User: How does an antibody grip a surface where acidic and basic side chains sit close together, with few large hydrophobic groups among them? That is the problem at this site on an AsnC family transcriptional regulator from Ahrensia.

Target sequence: MQCVFVQIRCKPGTGYEVADEIAKREIHSELYSTSGDYDLLMKMYLAEDKDIGKFINDHVLDIKGIERTYTTLTFKAF

Starting antibody Fv: VH: EVQLVESGGGLVQPGGSLRLSCAASGFTFNDYSYHWVRQAPGKGLEWVGALWLLGSTSYNSNLKSRFTISRDTSKNTVYLQMNSLRAEDTAVYYCARISGYYGGEYKEYWGQGTLVTVSS VL: DIQMTQSPSSLSASVGDRVTITCRASESIKDWLSWYQQKPGKAPKLLIYNADTLQSGVPSRFSGSGSGTDFTLTISSLQPEDFATYYCKQHRNSVNTFGQGTKVEIK

Structure prediction before any mutation:
Amino acid sequence: MQCVFVQIRCKPGTGYEVADEIAKREIHSELYSTSGDYDLLMKMYLAEDKDIGKFINDHVLDIKGIERTYTTLTFKAF
Amino acid sequence: EVQLVESGGGLVQPGGSLRLSCAASGFTFNDYSYHWVRQAPGKGLEWVGALWLLGSTSYNSNLKSRFTISRDTSKNTVYLQMNSLRAEDTAVYYCARISGYYGGEYKEYWGQGTLVTVSS
Amino acid sequence: DIQMTQSPSSLSASVGDRVTITCRASESIKDWLSWYQQKPGKAPKLLIYNADTLQSGVPSRFSGSGSGTDFTLTISSLQPEDFATYYCKQHRNSVNTFGQGTKVEIK
């Protein structure tokens, strides 16, 4: 499994609705509200043979209220 | 060990009400979504509804008017309130914990079910 | 609600046979489909999620394929422990839906 972190910026007033939709899609391992330039931080896992960019496009980016995302790949957990 | 234990099933007359419980243990209760799924004797699986991670609920459209899912976090318990029961509601009722990906693996846990019989 | 139609409703097969079960959604569900196995008196067990990804501990003779509306579960070489009822389930929206099930029986 590959582990990735996705930061999500939401339109004003839509953060809880976006988080609720992510939860209903059951794609996250962990989901947090955050301060700063982004509103949510999502930890998720994908099978090693999956295209991360395609997965985010197909399962995340069509959620109403999302303005942008920023994906961080990981290589090793310490 | 992760456990889900349903209870509260039994015999009830048509038009009656019944509340089922799903007691959870072995994990942090508020980190997960919970589903109710039923199966009439000799029939297939039917999704009843879910309590989502943030506390919202969704229902099978045919049951929405009569069934309500709730939780009590102090008791680590999910409830299914069933009103205006009919004979076709006779089924084994399962609760399930859905977590998406946990520890790098997708995992689901199911209880063993509780039987509801709606009969005169 | 999105309707899921499984085919066939039942089948008879011998050990070693290749078995194919199909599931059709009434509208696109992308790849948001799971396959479950259920034996009598037991809760369902997850086999495949995201249409084609095997759950941990599931034998490699099970495979899933499809996207959009048409999905297939394949058992490449049927084993004695595979005689069971199989269900697909969609979760594209906040309302989940099971197919009606496919019973796989010994011939």

Expert: Burying a charged group strips away its water, so it generally needs a polar partner in return. The structures and outcomes discussed here are computed predictions, plausible but unconfirmed by measurement. Numbering runs sequentially along each chain, without an antibody scheme.

User: What do heavy-chain Y101F and Y102S do?

Expert: Predicted affinity stays about level, so the parent sequence is unchanged. In CDR-H3, Phe101 keeps the tyrosine's contacts with target Met1 and Tyr45 and its backbone hydrogen bond to target Ser29, suggesting the hydroxyl is dispensable. Neither residue at 102 has a steady partner.

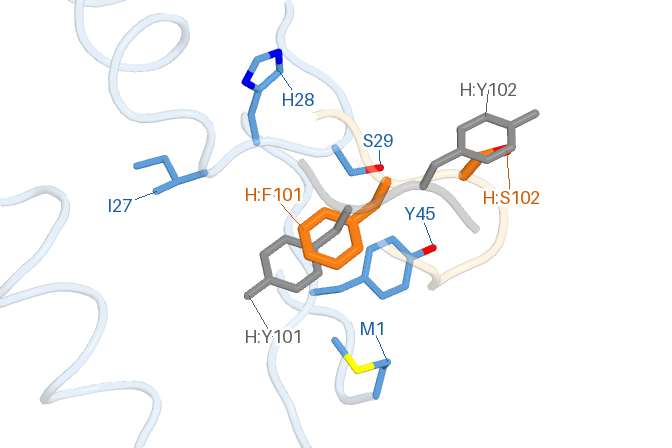
Heavy-chain Y101F and Y102S, with old side chains gray, new ones orange, and target residues, including Met1, Ser29 and Tyr45, blue. Each close-up shows one of several predicted models, with close polar atoms joined by dashes; the text follows the consensus of the predictions, so the two can differ.

User: And heavy-chain S58W?

Expert: The modelled interface deteriorates sharply. Ser58 in CDR-H2 has no lasting contact with the target, and with tryptophan the antibody cannot be placed reliably. The ring may be too bulky, but the contacts offer no explanation.

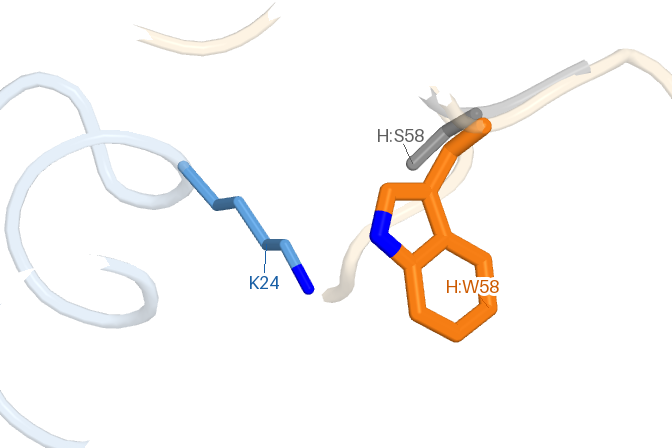
Heavy-chain S58W with target Lys24.

User: What about heavy-chain W52Q with light-chain D52T?

Expert: Predicted affinity falls steeply. In the parent sequence, heavy-chain Trp52 lies against target Lys24 and Glu26, while light-chain Asp52 forms a salt bridge with target Lys50. The mutant has no dependable binding geometry, and losing either the ring or the charge could be responsible.

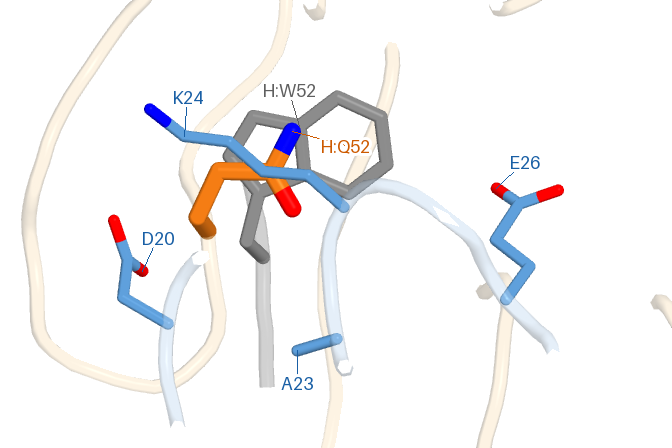
Heavy-chain W52Q with target Lys24 and Glu26.

User: How does light-chain D31E fare?

Expert: The modelled interaction gets weaker. Both acids hydrogen-bond to target His59 from CDR-L1, so the contacts leave this unexplained. Perhaps the longer side chain costs more to hold still.

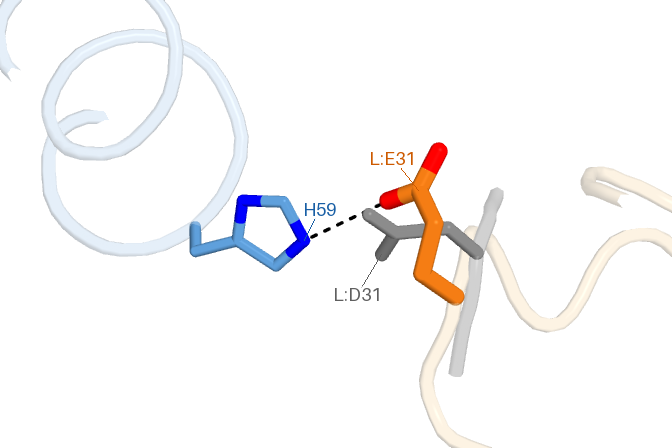
Light-chain D31E with target His59.

User: Suppose heavy-chain H35I and Y106T come with light-chain K30E?

Expert: Predicted affinity falls a long way, and no clear binding arrangement emerges. Isoleucine cannot reproduce heavy-chain His35's hydrogen bond to target Glu26, which heavy-chain Tyr106 only grazes. Light-chain Lys30 bonds to the backbone of target Asp58 and pairs with target Asp62, so glutamate there may be repelled. The effects cannot be separated.

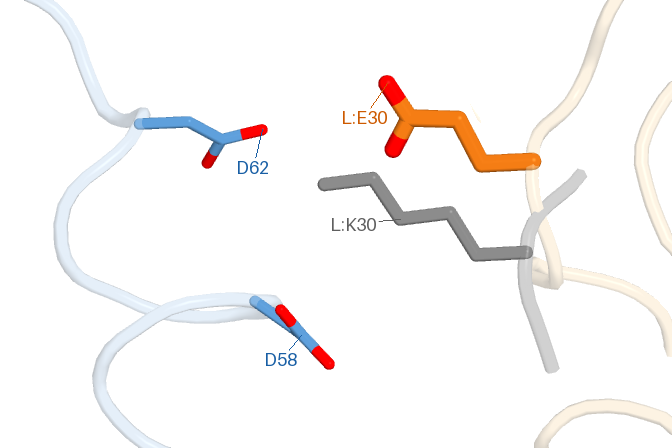
Light-chain K30E with target Asp58 and Asp62.

User: What happens with heavy-chain S56N?

Expert: The modelled interface deteriorates, so the starting design remains the parent sequence. Serine and asparagine both hydrogen-bond to target Asp20 from CDR-H2. The larger amide may fit less comfortably, though the contacts do not show it.

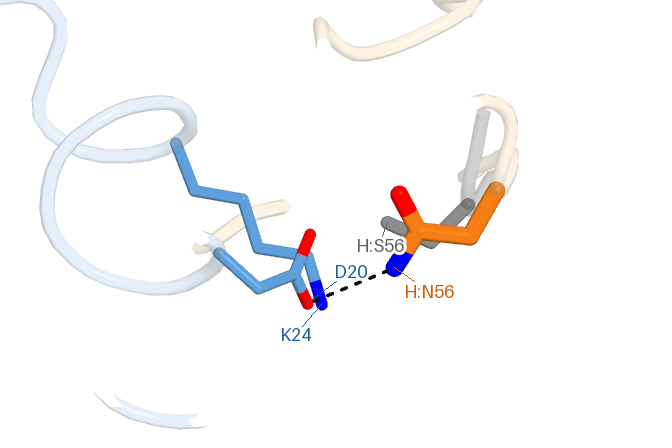
Heavy-chain S56N with target Asp20 and Lys24.

User: And heavy-chain L53Q with light-chain K30S?

Expert: Predicted affinity rises, and this mutant becomes the parent sequence. Heavy-chain Leu53 rests against target Ala23 and His28, whereas glutamine hydrogen-bonds to that histidine. Light-chain Ser30 gives up the lysine's contacts, but light-chain Arg92 takes over the salt bridge to target Asp62, while approaching the like-charged target Arg25. The new hydrogen bond and the replacement bridge plausibly outweigh the losses, although neither edit is tested alone.

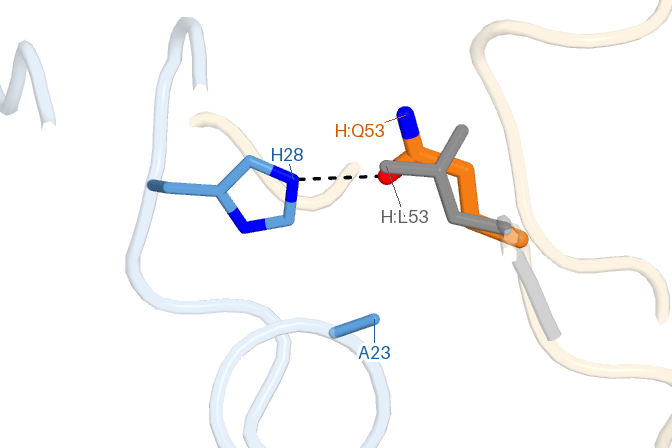
Heavy-chain L53Q with target Ala23 and His28.

User: What does heavy-chain Y102N do?

Expert: The modelled interaction is essentially unchanged, and the edit is not kept. Tyr102 only brushes target Tyr45 and asparagine finds no steady partner, so this side chain seems to contribute little.

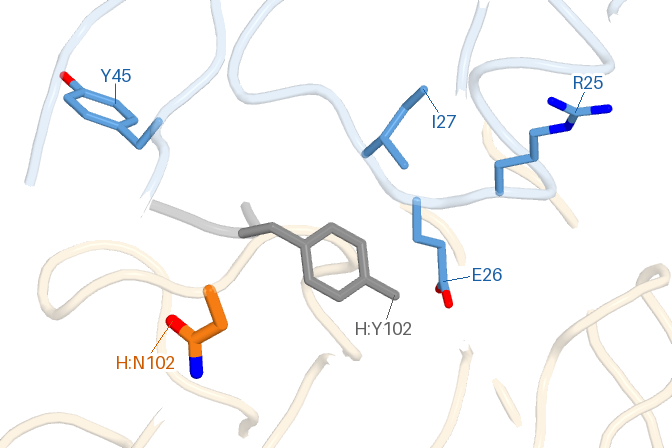
Heavy-chain Y102N with target Arg25, Glu26, Ile27 and Tyr45.

User: How about heavy-chain W52Y?

Expert: The modelled interaction gets stronger, and the edit joins the parent sequence. Tyrosine keeps tryptophan's packing against target Lys24 and Glu26 and adds target Ala23. Heavy-chain Ser33 now touches and hydrogen-bonds to target Glu26, light-chain Asp31 pairs with target Lys50, and light-chain Arg92 no longer sits close to target Arg25. The smaller aromatic ring may let the surrounding loops settle better.

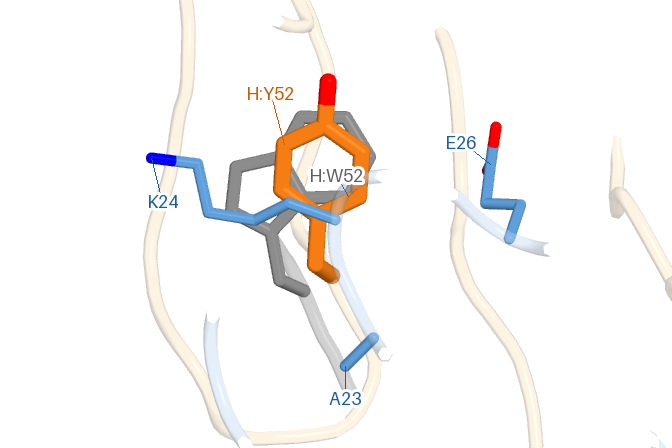
Heavy-chain W52Y with target Ala23, Lys24 and Glu26.

User: What comes of heavy-chain S33E with light-chain S94N?

Expert: Predicted affinity falls sharply, leaving the antibody's placement uncertain. The heavy-chain edit replaces a hydrogen-bond partner of target Glu26 with another acid, so repulsion is a reasonable suspect. Light-chain Ser94 contacts target Lys24, however, and this mutant cannot exclude an effect there.

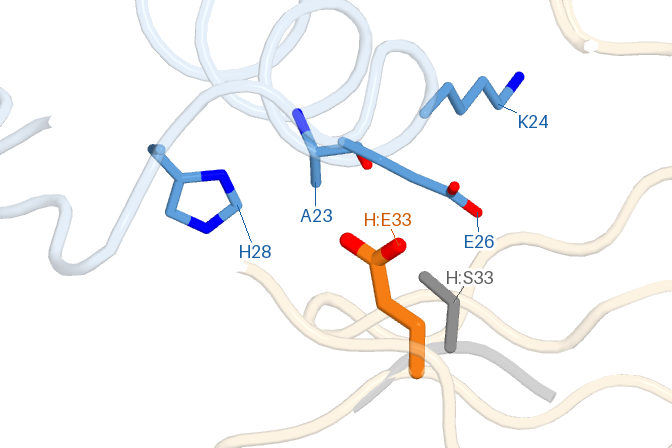
Heavy-chain S33E with target Glu26 and His28.

User: And heavy-chain S56G and I98L with light-chain R92S?

Expert: The modelled interface deteriorates. Heavy-chain Gly56 lacks serine's hydrogen bond to target Asp20, heavy-chain Leu98 loses isoleucine's packing against target Glu26, and light-chain Ser92 drops the salt bridge to target Asp62. Heavy-chain Ser33 and Leu54 lose contacts too. Light-chain Trp32 reaches target Ile27, apparently without making up the difference.

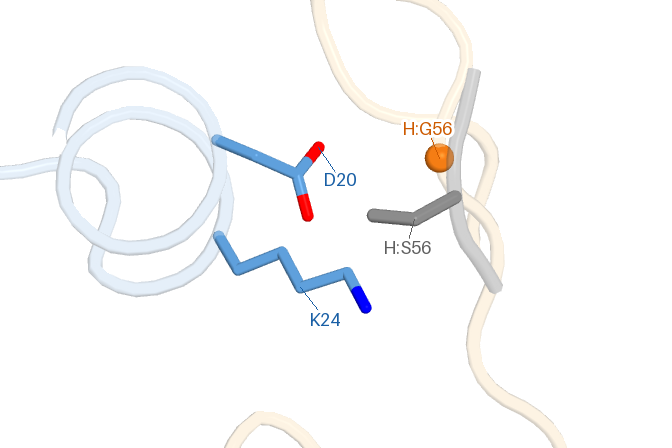
Heavy-chain S56G with target Asp20 and Lys24.

User: What about heavy-chain Y32I and I98R with light-chain S94N?

Expert: Predicted affinity rises, and all three enter the parent sequence. Heavy-chain Ile32 nestles against target Glu26 and His28, where tyrosine has no steady contact. Heavy-chain Arg98 keeps the packing against that glutamate and adds a salt bridge. Light-chain Asn94 touches target Lys24 as serine does. Hydrogen bonds also form from heavy-chain Asn30 to the backbone of target Ser29, and from light-chain Trp32 to target His59.

Enclosing the target's acid beside a positive charge is a likely benefit, though no edit is isolated. The tolerance of light-chain S94N here also points to heavy-chain S33E as the earlier problem.

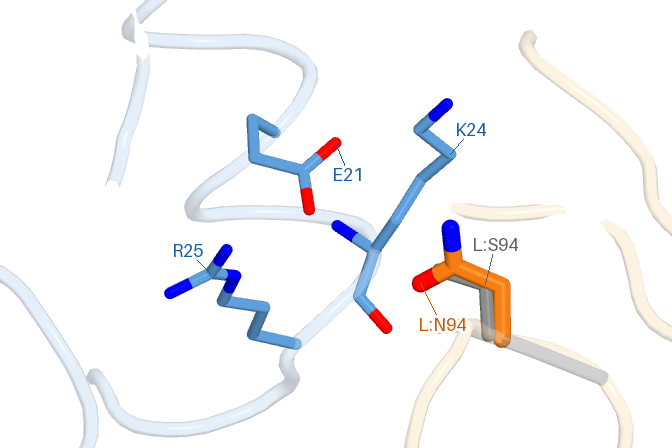
Light-chain S94N with target Glu21, Lys24 and Arg25.

User: How do heavy-chain H35K and Y52L fare?

Expert: The modelled interaction gets much weaker. Lys35 trades histidine's hydrogen bond for a salt bridge to target Glu26, and light-chain His91 engages target Arg25. But heavy-chain Leu52 retains only target Lys24 among tyrosine's partners, and backbone hydrogen bonds to target Tyr16 and Lys50 disappear. The added charge pair does not seem to compensate.

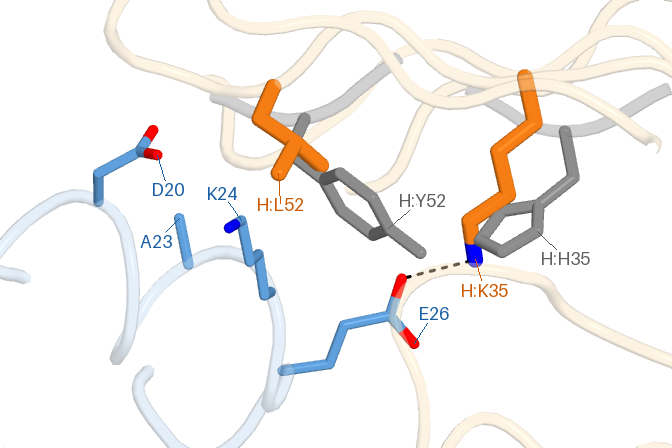
Heavy-chain Y52L and H35K with target Ala23, Lys24 and Glu26.

User: And heavy-chain Y52L alone?

Expert: Predicted affinity again falls steeply, so this edit is enough for a large loss, and the effect of H35K remains unknown. Leucine loses target Ala23 and Glu26, while heavy-chain Ser33 and Leu54 and light-chain Asp31 also shed contacts. A flat ring seems to support the interface in a way that a branched hydrophobic group cannot.

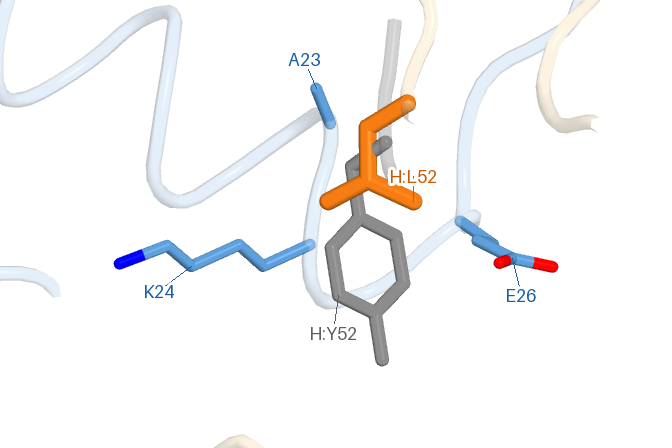
Heavy-chain Y52L with target Ala23, Lys24 and Glu26.

User: What happens with heavy-chain Y52D and light-chain H91Y?

Expert: The modelled interface deteriorates greatly. Heavy-chain Asp52 still touches target Ala23 and Lys24, but loses target Glu26 and sits near target Asp20, which probably repels it. Heavy-chain Ser56 switches its hydrogen bond from that target aspartate to target Lys24. Light-chain Tyr91 loses histidine's glancing contact with target Arg25 and Glu26, and may share the blame.

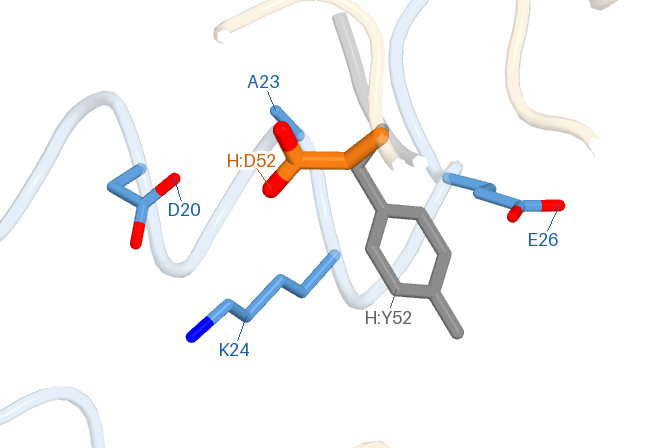
Heavy-chain Y52D with target Asp20, Ala23, Lys24 and Glu26.

User: What do heavy-chain L54Q and G103L do with light-chain D31W?

Expert: The modelled interaction gets far weaker, and the parent sequence stands. Heavy-chain Leu54 covers Tyr16, Ala19 and Asp20 on a target helix and makes a backbone hydrogen bond to that tyrosine; glutamine merely skims target Asp20 and Ala23. Light-chain Trp31 lies against target Lys50, Phe55 and His59, but sacrifices aspartate's salt bridge and hydrogen bond. Heavy-chain position 103 has no steady contact either way. Lost helix packing and lost polar pairing could both matter.

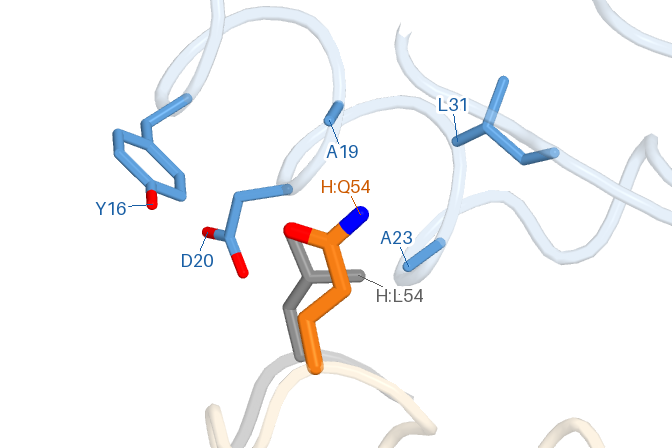
Heavy-chain L54Q with target Tyr16, Ala19, Asp20 and Ala23.

User: Which design comes out best overall?

Expert: The one carrying heavy-chain Y32I, W52Y, L53Q and I98R with light-chain K30S and S94N. Its predicted affinity is far above the starting design's, and its interface is modelled with confidence.

Final sequence: VH: EVQLVESGGGLVQPGGSLRLSCAASGFTFNDISYHWVRQAPGKGLEWVGALYQLGSTSYNSNLKSRFTISRDTSKNTVYLQMNSLRAEDTAVYYCARRSGYYGGEYKEYWGQGTLVTVSS VL: DIQMTQSPSSLSASVGDRVTITCRASESISDWLSWYQQKPGKAPKLLIYNADTLQSGVPSRFSGSGSGTDFTLTISSLQPEDFATYYCKQHRNNVNTFGQGTKVEIK

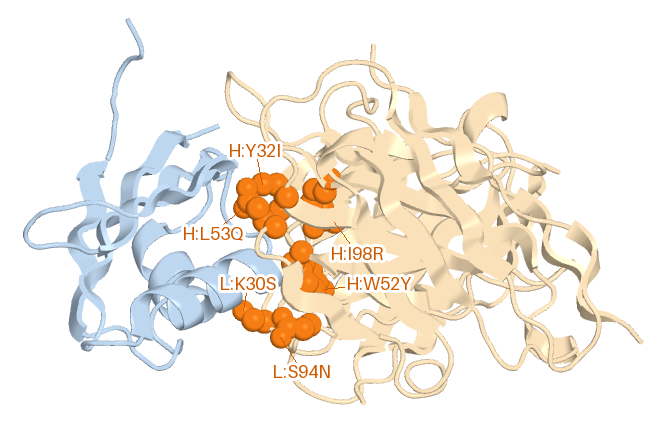
The whole final complex, with the target pale blue, the binder pale orange, and side chains that differ from the start as orange spheres.

User: So what does this target want from a binder?

Expert: The predictions favor surrounding target Glu26 with heavy-chain partners: hydrogen-bond donors at Ser33 and His35, nonpolar packing at Ile32, and a positive charge at Arg98. The clearest single-edit evidence is for an aromatic ring at heavy-chain 52, with tyrosine ahead of tryptophan and far ahead of leucine. In the same loop, the favored design has hydrophobic Leu54 against the target helix, small polar Ser56 at target Asp20, and the Gln53 amide at target His28.

On the light chain, the predictions favor Asp31 and Asp52 facing target Lys50, and aromatic Trp32 against target Arg25 and His59. Many of these preferences, on both chains, rest on contacts or grouped edits.

They argue against acids near target Glu26, Asp20 or Asp62, tryptophan at heavy-chain 58, and lengthening heavy-chain Ser56 or light-chain Asp31, even when the hydrogen bond survives.